Biochemist: The target is 6-carboxy-5,6,7,8-tetrahydropterin synthase, and the binder is a 78-residue minibinder.

Target sequence: MRARVTRCFSFEAAHHLPWHPGRCRRLHGHHYRLEVTVEGPLGDHGVVMDFDDLSTVVEREVVEPWDHQLLNDLIENPTAELLAQEAWKRLEAAGLNVVGLRLWETPDSAVELTPG

Starting binder: RRLRVLRAEGSRIEVEYRGRLYSLFAIRHEGKLTIFVRDDALRVRPGELALVEMDAPEGQVRITERQAEEAVEEALRQ

Computed backbone of the complex, before any changes:
């Protein structure tokens, strides 16, 4: 039996999109929400992955480096889509079997990535 | 009423102002110190941070207590 486990995270950051003709061209900040879903076999103790271990990896690889930063200094063209893509890459490189990732730029606006 | 600093680290500062908690951080952008303010009572737009621009000495990365107070007061006016 396989299961999926999800943890949610948040951070605040600033960005601007210099190529954008509208409001996004100017510097602005968001309270981002990040959902990460990993999948795996149900382990010996009925656990896919310890939630604290999952949180440790996501905090270290994505949340802590991005929190309170100007995202343009870290990622070229930091759209919500490209931020989500970069988060996925970092988490996979850290060994997580990521099967879903959702990044909310506002309560009403999110990008969701799934395996291709 | 005076702002009380609860924690300061780098460009980030957490403060109490008139009984409410605020989290602020600063970015240097286009020659200005841009301060972003977060607090549950600031209901300007969901998911967005209040933004306050200030002139500051070149190279400044920390938010001073005075700047934090001014930023919170301005964010509340917005």
């Amino acid at each position: 039996m396989r299961a999926r486990v999800t943890r949610c995270f948040s951070f605040e950051a600033a960005h601007h999109l210099p190529w954008h003709p509208g409001r996004c061209r100017r510097l602005h900040g968001h309270h981002y929400r990040l959902e990460v879903t990993v999948e795996g076999p149900l382990g010996d103790h009925g656990v896919v992955m310890d939630f604290d271990d999952l949180s440790t990896v996501v905090e270290r690889e994505v949340v802590e480096p991005w929190d309170h930063q100007l995202l343009n200094d870290l990622i070229e063209n930091p759209t919500a889509e490209l931020l989500a893509q970069e988060a996925w890459k970092r988490l996979e490189a850290a060994g997580l079997n990521v099967v879903g990732l959702r990044l909310w730029e506002t309560p009403d606006s999110a990008v969701e990535l799934t395996p291709g | 009423r005076r702002l009380r600093v609860l924690r300061a680290e780098g460009s980030r500062i957490e403060v109490e102002y008139r009984g409410r908690l605020y989290s602020l951080f600063a970015i240097r952008h286009e020659g200005k110190l841009t301060i972003f303010v977060r607090d549950d009572a600031l209901r300007v737009r969901p998911g967005e941070l209040a933004l306050v621009e200030m002139d500051a000495p070149e190279g400044q990365v920390r938010i001073t207590e005075r700047q934090a107070e001014e930023a919170v007061e301005e964010a509340l006016r917005q």

What is the site like?

Structural biologist: It spans target strand residues Glu12 to Ala14, His16 and His28 to His31, with loops contributing Leu27 and His68 to Leu70, and a helix contributing Arg23. The structures and binding outcomes are all computed predictions, not measurements.

Biochemist: What does the binder swap Phe25→Leu do?

Structural biologist: It is predicted to destabilize the complex relative to the start. Phe25, on the binder's third strand, rests against target Glu12, Ala13 and His68. The mutant cannot be placed reliably, so I can only infer that leucine covers this patch less well than a flat ring.

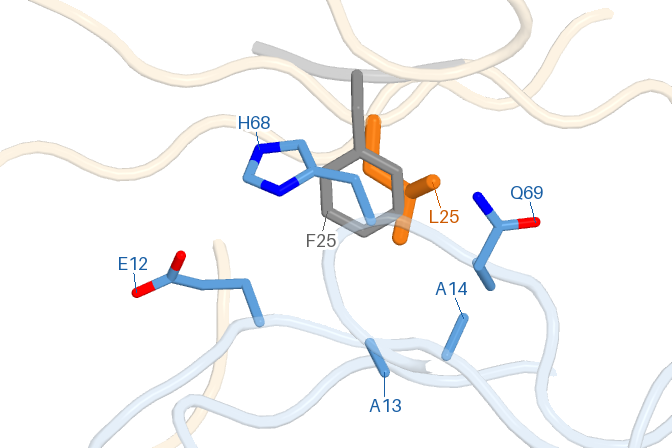
Binder Phe25→Leu, with the old side chain gray, the new one orange, and target Glu12, Ala13, Ala14, His68 and Gln69 blue. Each close-up shows one of several predicted models, with close polar atoms joined by dashes; some don't hold up in repeat predictions, and the text doesn't count them.

Biochemist: And Phe25→Asn?

Structural biologist: That is predicted to be very harmful. Its contacts are uncertain, but a short polar amide probably replaces little of phenylalanine's nonpolar surface.

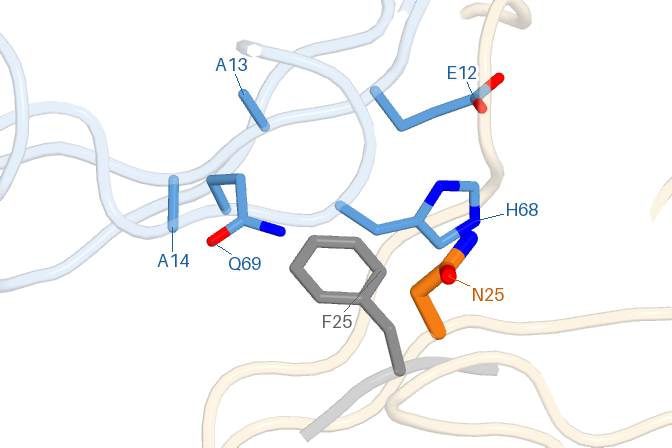
Binder Phe25→Asn, laid onto the earlier design's pose, near target Glu12, Ala13 and His68.

Biochemist: What about Phe36→Tyr?

Structural biologist: The swap is predicted to be harmful. Phe36, on the binder's fourth strand, nestles among target Ala14, Leu27, His28 and Gly29. No dependable arrangement emerges for the mutant. Tyrosine adds only a hydroxyl, which may lack room or a hydrogen-bond partner there.

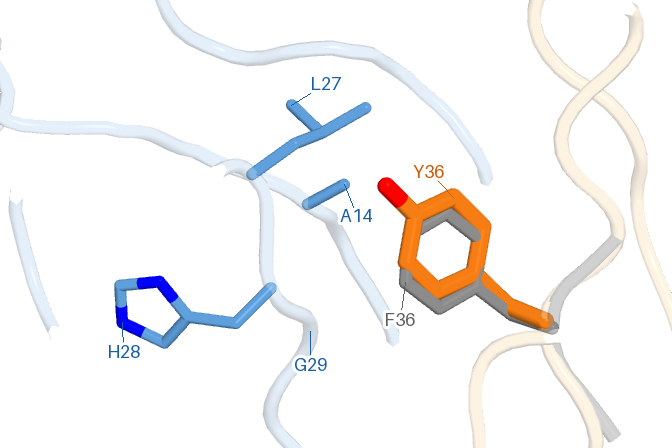
Binder Phe36→Tyr among target Ala14, Leu27, His28 and Gly29.

Biochemist: How does Phe25→Gln fare?

Structural biologist: It is predicted to destabilize the complex. Glutamine reaches farther than asparagine but still offers an amide where the ring meets target Ala13 and His68. That explanation is tentative, since the mutant's placement is unresolved.

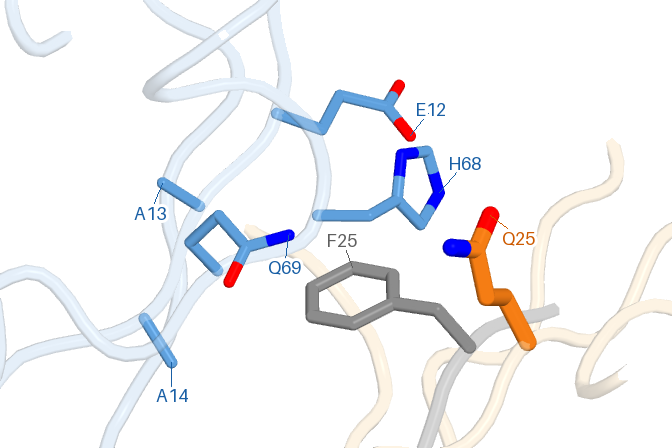
Binder Phe25→Gln beside target Glu12, Ala13 and His68.

Biochemist: And Phe25→His?

Structural biologist: This mutant is also predicted to be harmful, and has no trustworthy contacts to inspect. Histidine is aromatic but smaller and more polar, suggesting that a ring alone is insufficient. The start remains the running best.

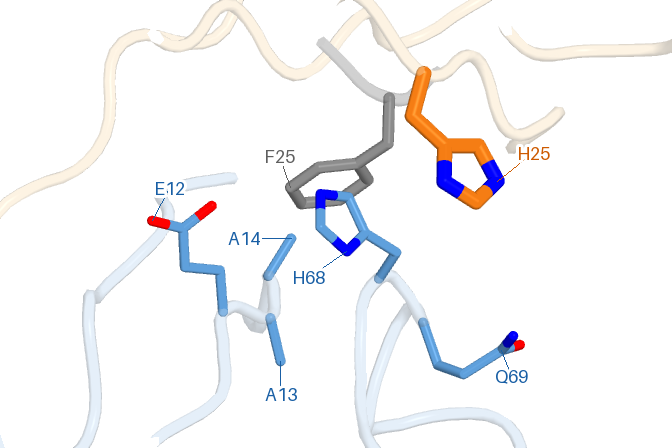
Binder Phe25→His beside target Glu12, Ala13 and His68.

Biochemist: What happens with Arg12→Ala and His29→Tyr together?

Structural biologist: The pair is predicted to stabilize the complex, and both enter the running best. On the binder's second strand, Ala12 gives up arginine's hydrogen bond to target His68 but still touches that residue. On the third strand, Tyr29 keeps histidine's contacts with target His16 and Leu27 and also reaches Leu70. Binder Ile27 and Leu51 both gain contact with target Leu27. Closer nonpolar packing may explain the gain, though this mutant cannot separate the swaps.

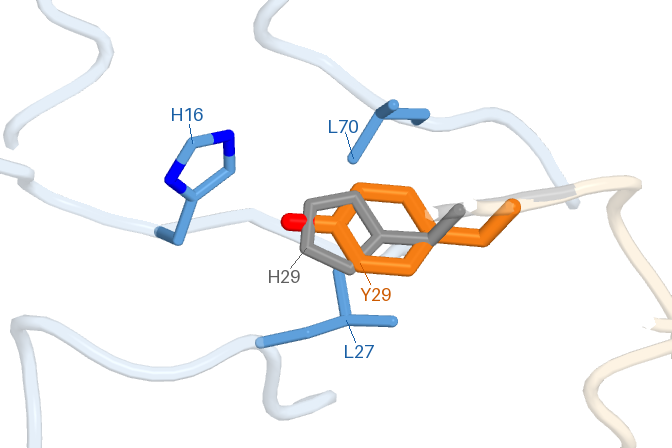
Binder His29→Tyr with target His16, Leu27 and Leu70.

Biochemist: What about Ile27→Phe with Pro46→Val?

Structural biologist: Together they are predicted to be harmful. Binder Ile27, on the third strand, lies against target Leu27 and Leu70; phenylalanine keeps Leu70 but trades Leu27 for Ala14. In a binder loop, Pro46 meets target Pro107, whereas valine only grazes target Leu27. The backbone hydrogen bond from binder Gly47 to target His31 disappears, as does a close approach of like charges at binder Arg45. Losing proline's rigidity could unsettle the loop, but either swap may be responsible.

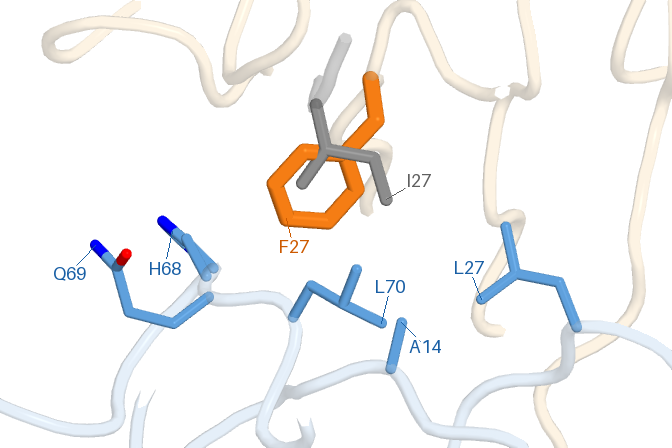
Binder Ile27→Phe near target Ala14, Leu27 and Leu70.

Biochemist: And Leu49→Arg?

Structural biologist: That is predicted to destabilize the complex severely. Leu49, in a binder loop, fits against target Glu12, Gly29 and His30, with a backbone-to-backbone hydrogen bond to Gly29. Arginine instead forms a salt bridge with target Glu12 and a hydrogen bond to His31, while binder Arg38 loses its packing against Glu12. The new polar contacts apparently cannot repay the lost fit and backbone pairing.

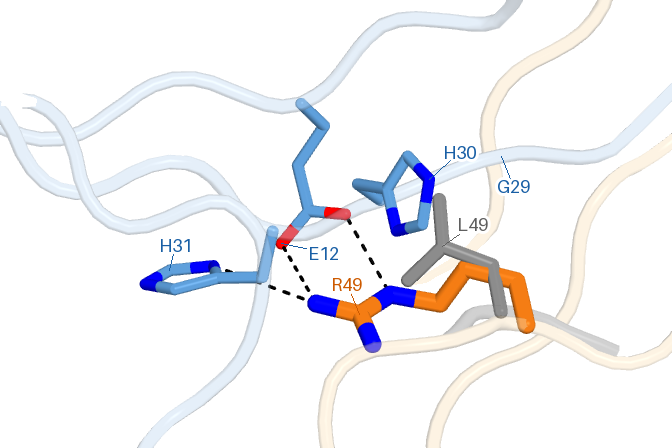
Binder Leu49→Arg with target Glu12, Gly29, His30 and His31.

Biochemist: What does Ser11→Asn do?

Structural biologist: It is predicted to be helpful, and joins the running best. Serine in this binder loop hardly reaches target His68, while asparagine hydrogen-bonds to that residue's backbone. The longer side chain seems to bridge the gap.

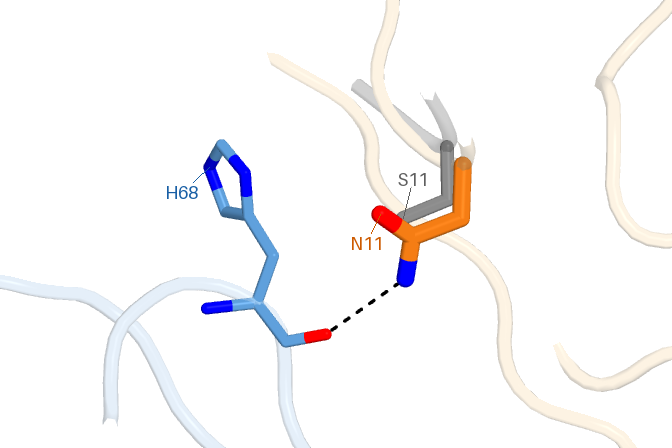
Binder Ser11→Asn beside target His68.

Biochemist: How does Phe25→Gln behave in this background?

Structural biologist: Here it is predicted to be very harmful. Again the mutant has no reliable placement. The swaps carried forward apparently do not make up for removing the ring from target Glu12, Ala13 and His68.

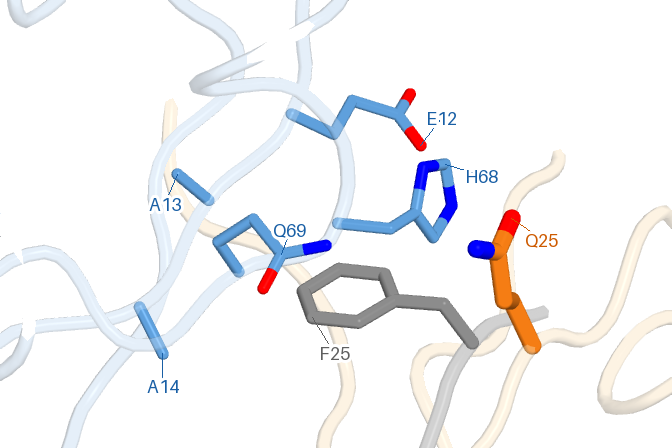
Binder Phe25→Gln near target Glu12, Ala13 and His68.

Biochemist: And Phe25→Tyr combined with Ile27→Leu?

Structural biologist: The combination is predicted to destabilize the complex greatly. Binder Tyr25 keeps phenylalanine's contacts and adds a hydrogen bond to the backbone of target Ala14. Leucine at binder position 27 retains target Leu70 but exchanges target Leu27 for Gln69, and binder Leu49 shifts its packing from target Gly29 to His31. Small shape changes may disturb neighbouring contacts by more than a hydrogen bond repays, though neither swap can be blamed alone.

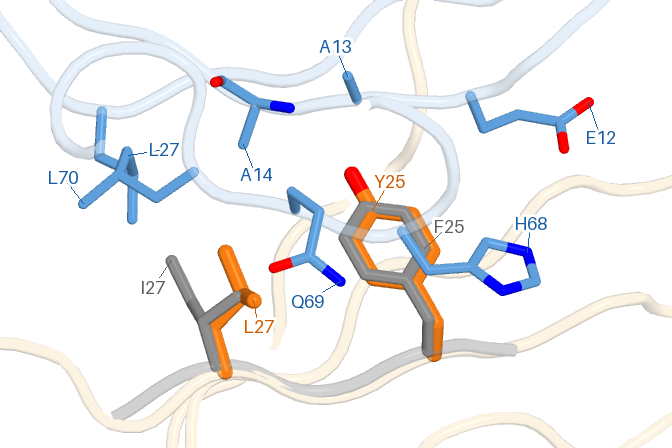
Binder Phe25→Tyr and Ile27→Leu with target Ala14, Leu27, His68, Gln69 and Leu70.

Biochemist: What about Ile27→Thr by itself?

Structural biologist: It is predicted to be harmful. Threonine still touches target Leu70 but loses target Leu27, and binder Tyr29 loses its contact with Leu70. Although branched like isoleucine, threonine is shorter and more polar, so it probably spans the two leucines poorly.

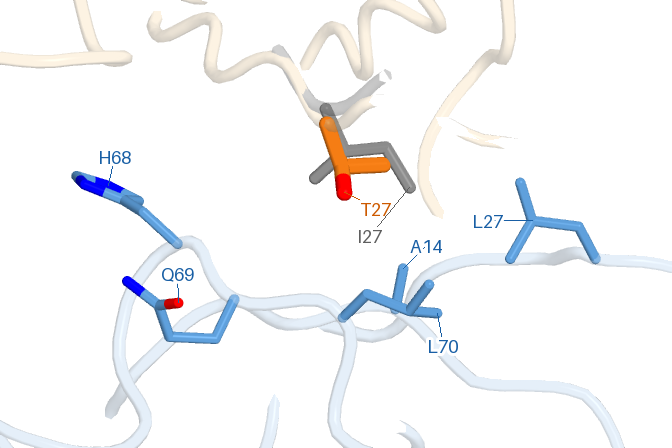
Binder Ile27→Thr near target Leu27 and Leu70.

Biochemist: And Phe25→Trp?

Structural biologist: That is predicted to be harmless but no improvement, so phenylalanine stays. Tryptophan keeps the old contacts, reaches target Ala14 and Gln69, and hydrogen-bonds to Glu12. Binder Gly47 gains a hydrogen bond to target His30, while binder Ala12 loses touch with target His68. A large, mostly nonpolar ring seems to suit this position, but extra contacts need not bring extra benefit.

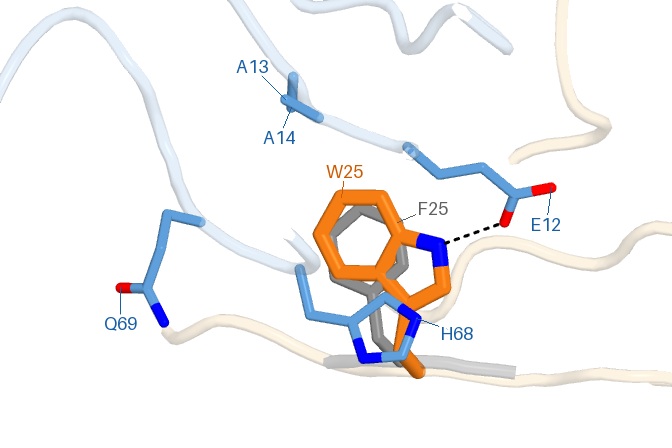
Binder Phe25→Trp with target Glu12, Ala13, Ala14, His68 and Gln69.

Biochemist: How does Arg38→Val fare?

Structural biologist: It is predicted to stabilize the complex, and this mutant becomes the running best. Before the swap, Arg38 on the binder's fourth strand touches target Glu12 and His31, forming a salt bridge with the former and a hydrogen bond with the latter. Valine simply rests against Glu12.

Elsewhere, binder Ile27 gains target Gln69, and the backbone of binder Gly47 switches its hydrogen bond from target His31 to His30. Binder Tyr29 and Pro46 lose target Leu70 and Pro107, respectively. These contacts do not clearly explain the gain. Perhaps valine helps because it favors strands and avoids the cost of immobilizing and desolvating arginine.

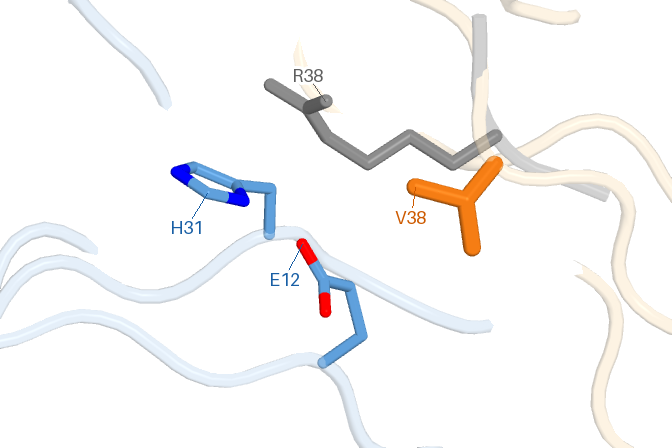
Binder Arg38→Val beside target Glu12 and His31.

Biochemist: What about the reversal Tyr29→His?

Structural biologist: It is predicted to leave stability about the same, and Tyr29 stays. Either ring lies against target His16 and Leu27. This hints that Arg12→Ala matters more in the earlier pair, but the background differs, and tyrosine no longer reaches target Leu70 here.

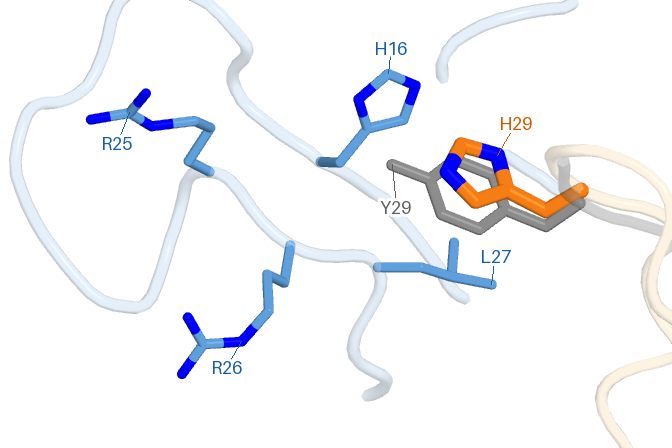
Binder Tyr29→His near target His16, Arg25, Arg26 and Leu27.

Biochemist: And Asp39→Ser?

Structural biologist: The swap is predicted to be neutral and is not carried forward. Neither side chain at this binder loop position makes lasting contact with the target, which probably explains the indifference.

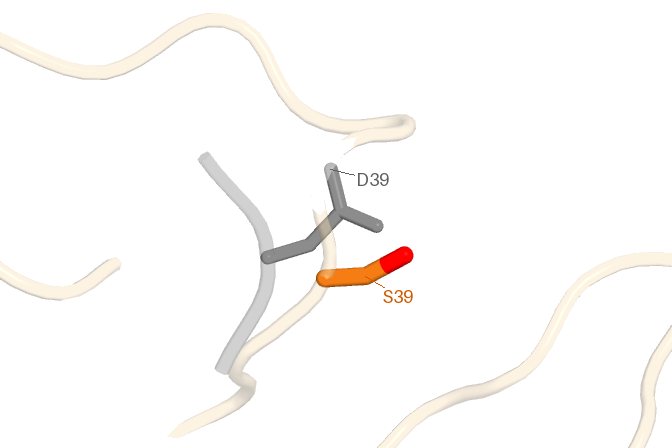
Binder Asp39→Ser, with no target residue close enough to be drawn.

Biochemist: What happens with Asn11→Tyr and Leu51→Asp?

Structural biologist: They are predicted to be very harmful together. Binder Tyr11 loses asparagine's hydrogen bond to the target His68 backbone and only brushes Gln69. Leu51, on the binder's fifth strand, lightly touches target Leu27 and His28, whereas aspartate makes no persistent contact.

The whole binder also shifts. Its Tyr29 gains a hydrogen bond to target His16 and contact with Leu70, and its Leu42 meets target His31, but its Ile27 and Arg45 leave target Leu27 and Arg23. The lost hydrogen bond or the new charge near a nonpolar patch could each contribute.

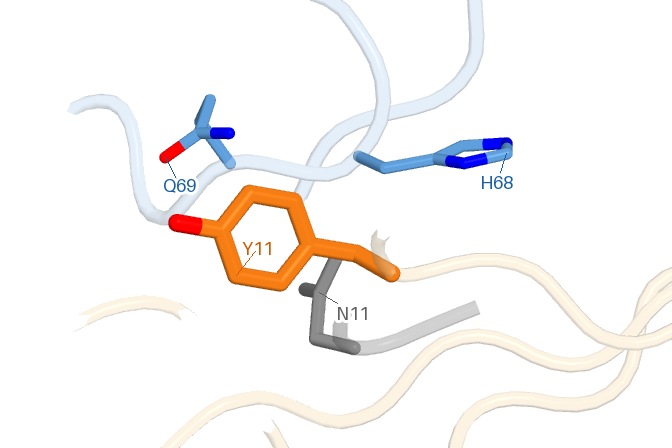
Binder Asn11→Tyr beside target His68 and Gln69.

Biochemist: And Glu30→Gln?

Structural biologist: Essentially no change is predicted, so the running best keeps glutamate. In its binder loop, Glu30 only skims target Arg26, and glutamine has no consistent partner. Any attraction between those opposite charges seems to matter little.

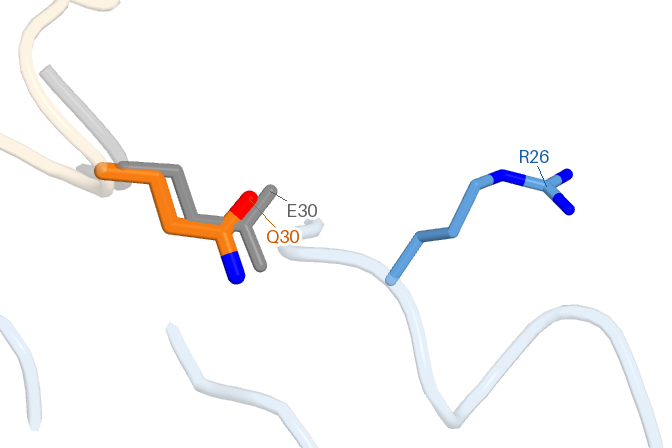
Binder Glu30→Gln near target Arg26.

Biochemist: What does Arg45→Asp do?

Structural biologist: It is predicted to be harmless, without benefit, and is not kept. Binder Arg45, in a loop, lies against target Arg23 despite their shared positive charge. Aspartate removes that repulsion but forms no lasting contact, so the relief and the lost packing may cancel, or both may be minor.

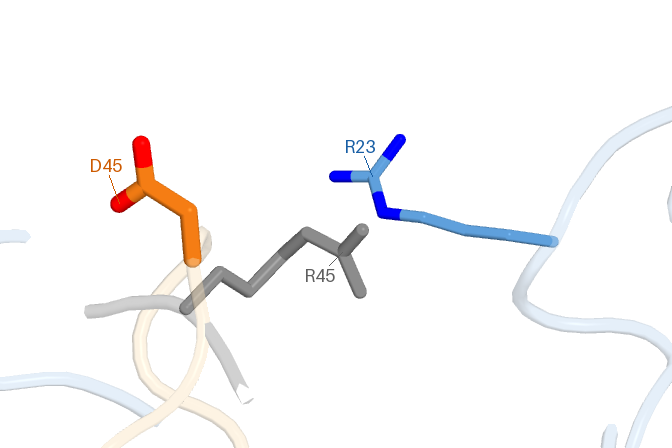
Binder Arg45→Asp near target Arg23.

Biochemist: Which design is best overall?

Structural biologist: The one carrying Ser11→Asn, Arg12→Ala, His29→Tyr and Arg38→Val. Together these are predicted to stabilize the complex greatly relative to the start, and the interface is modelled with confidence.

Final binder: RRLRVLRAEGNAIEVEYRGRLYSLFAIRYEGKLTIFVVDDALRVRPGELALVEMDAPEGQVRITERQAEEAVEEALRQ

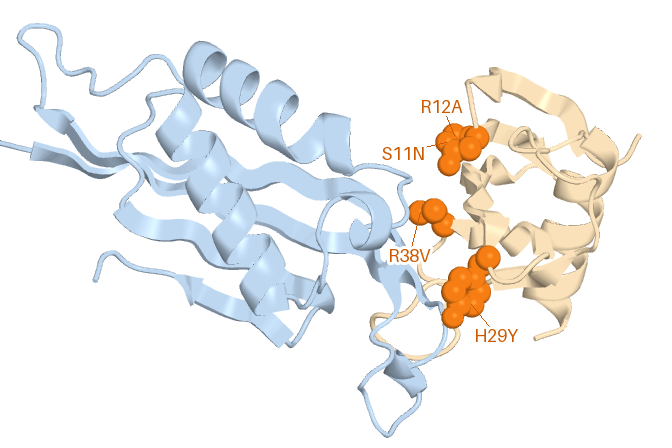
The whole final complex, with the target pale blue, the binder pale orange, and side chains that differ from the start as orange spheres.

Biochemist: So what does this target want from a binder?

Structural biologist: The predictions favor a closely fitted nonpolar face. Binder position 25 needs a large hydrophobic ring, phenylalanine or tryptophan, against target Glu12, Ala13 and His68. Binder Phe36 suits the patch around target Ala14 and Gly29, and binder Ile27 spans target Leu27 and Leu70. Binder Leu49 combines packing with a backbone hydrogen bond to target Gly29.

Around that core, they favor binder Asn11 bonding to the target His68 backbone, compact valine at 38 and probably alanine at 12. Binder position 29 accepts tyrosine or histidine, while 30, 39 and 45 tolerate the swaps tried. They argue against smaller or strongly polar residues at 25, threonine at 27, a hydroxyl on the ring at 36, and arginine at 38 or 49, even when it offers a salt bridge to target Glu12.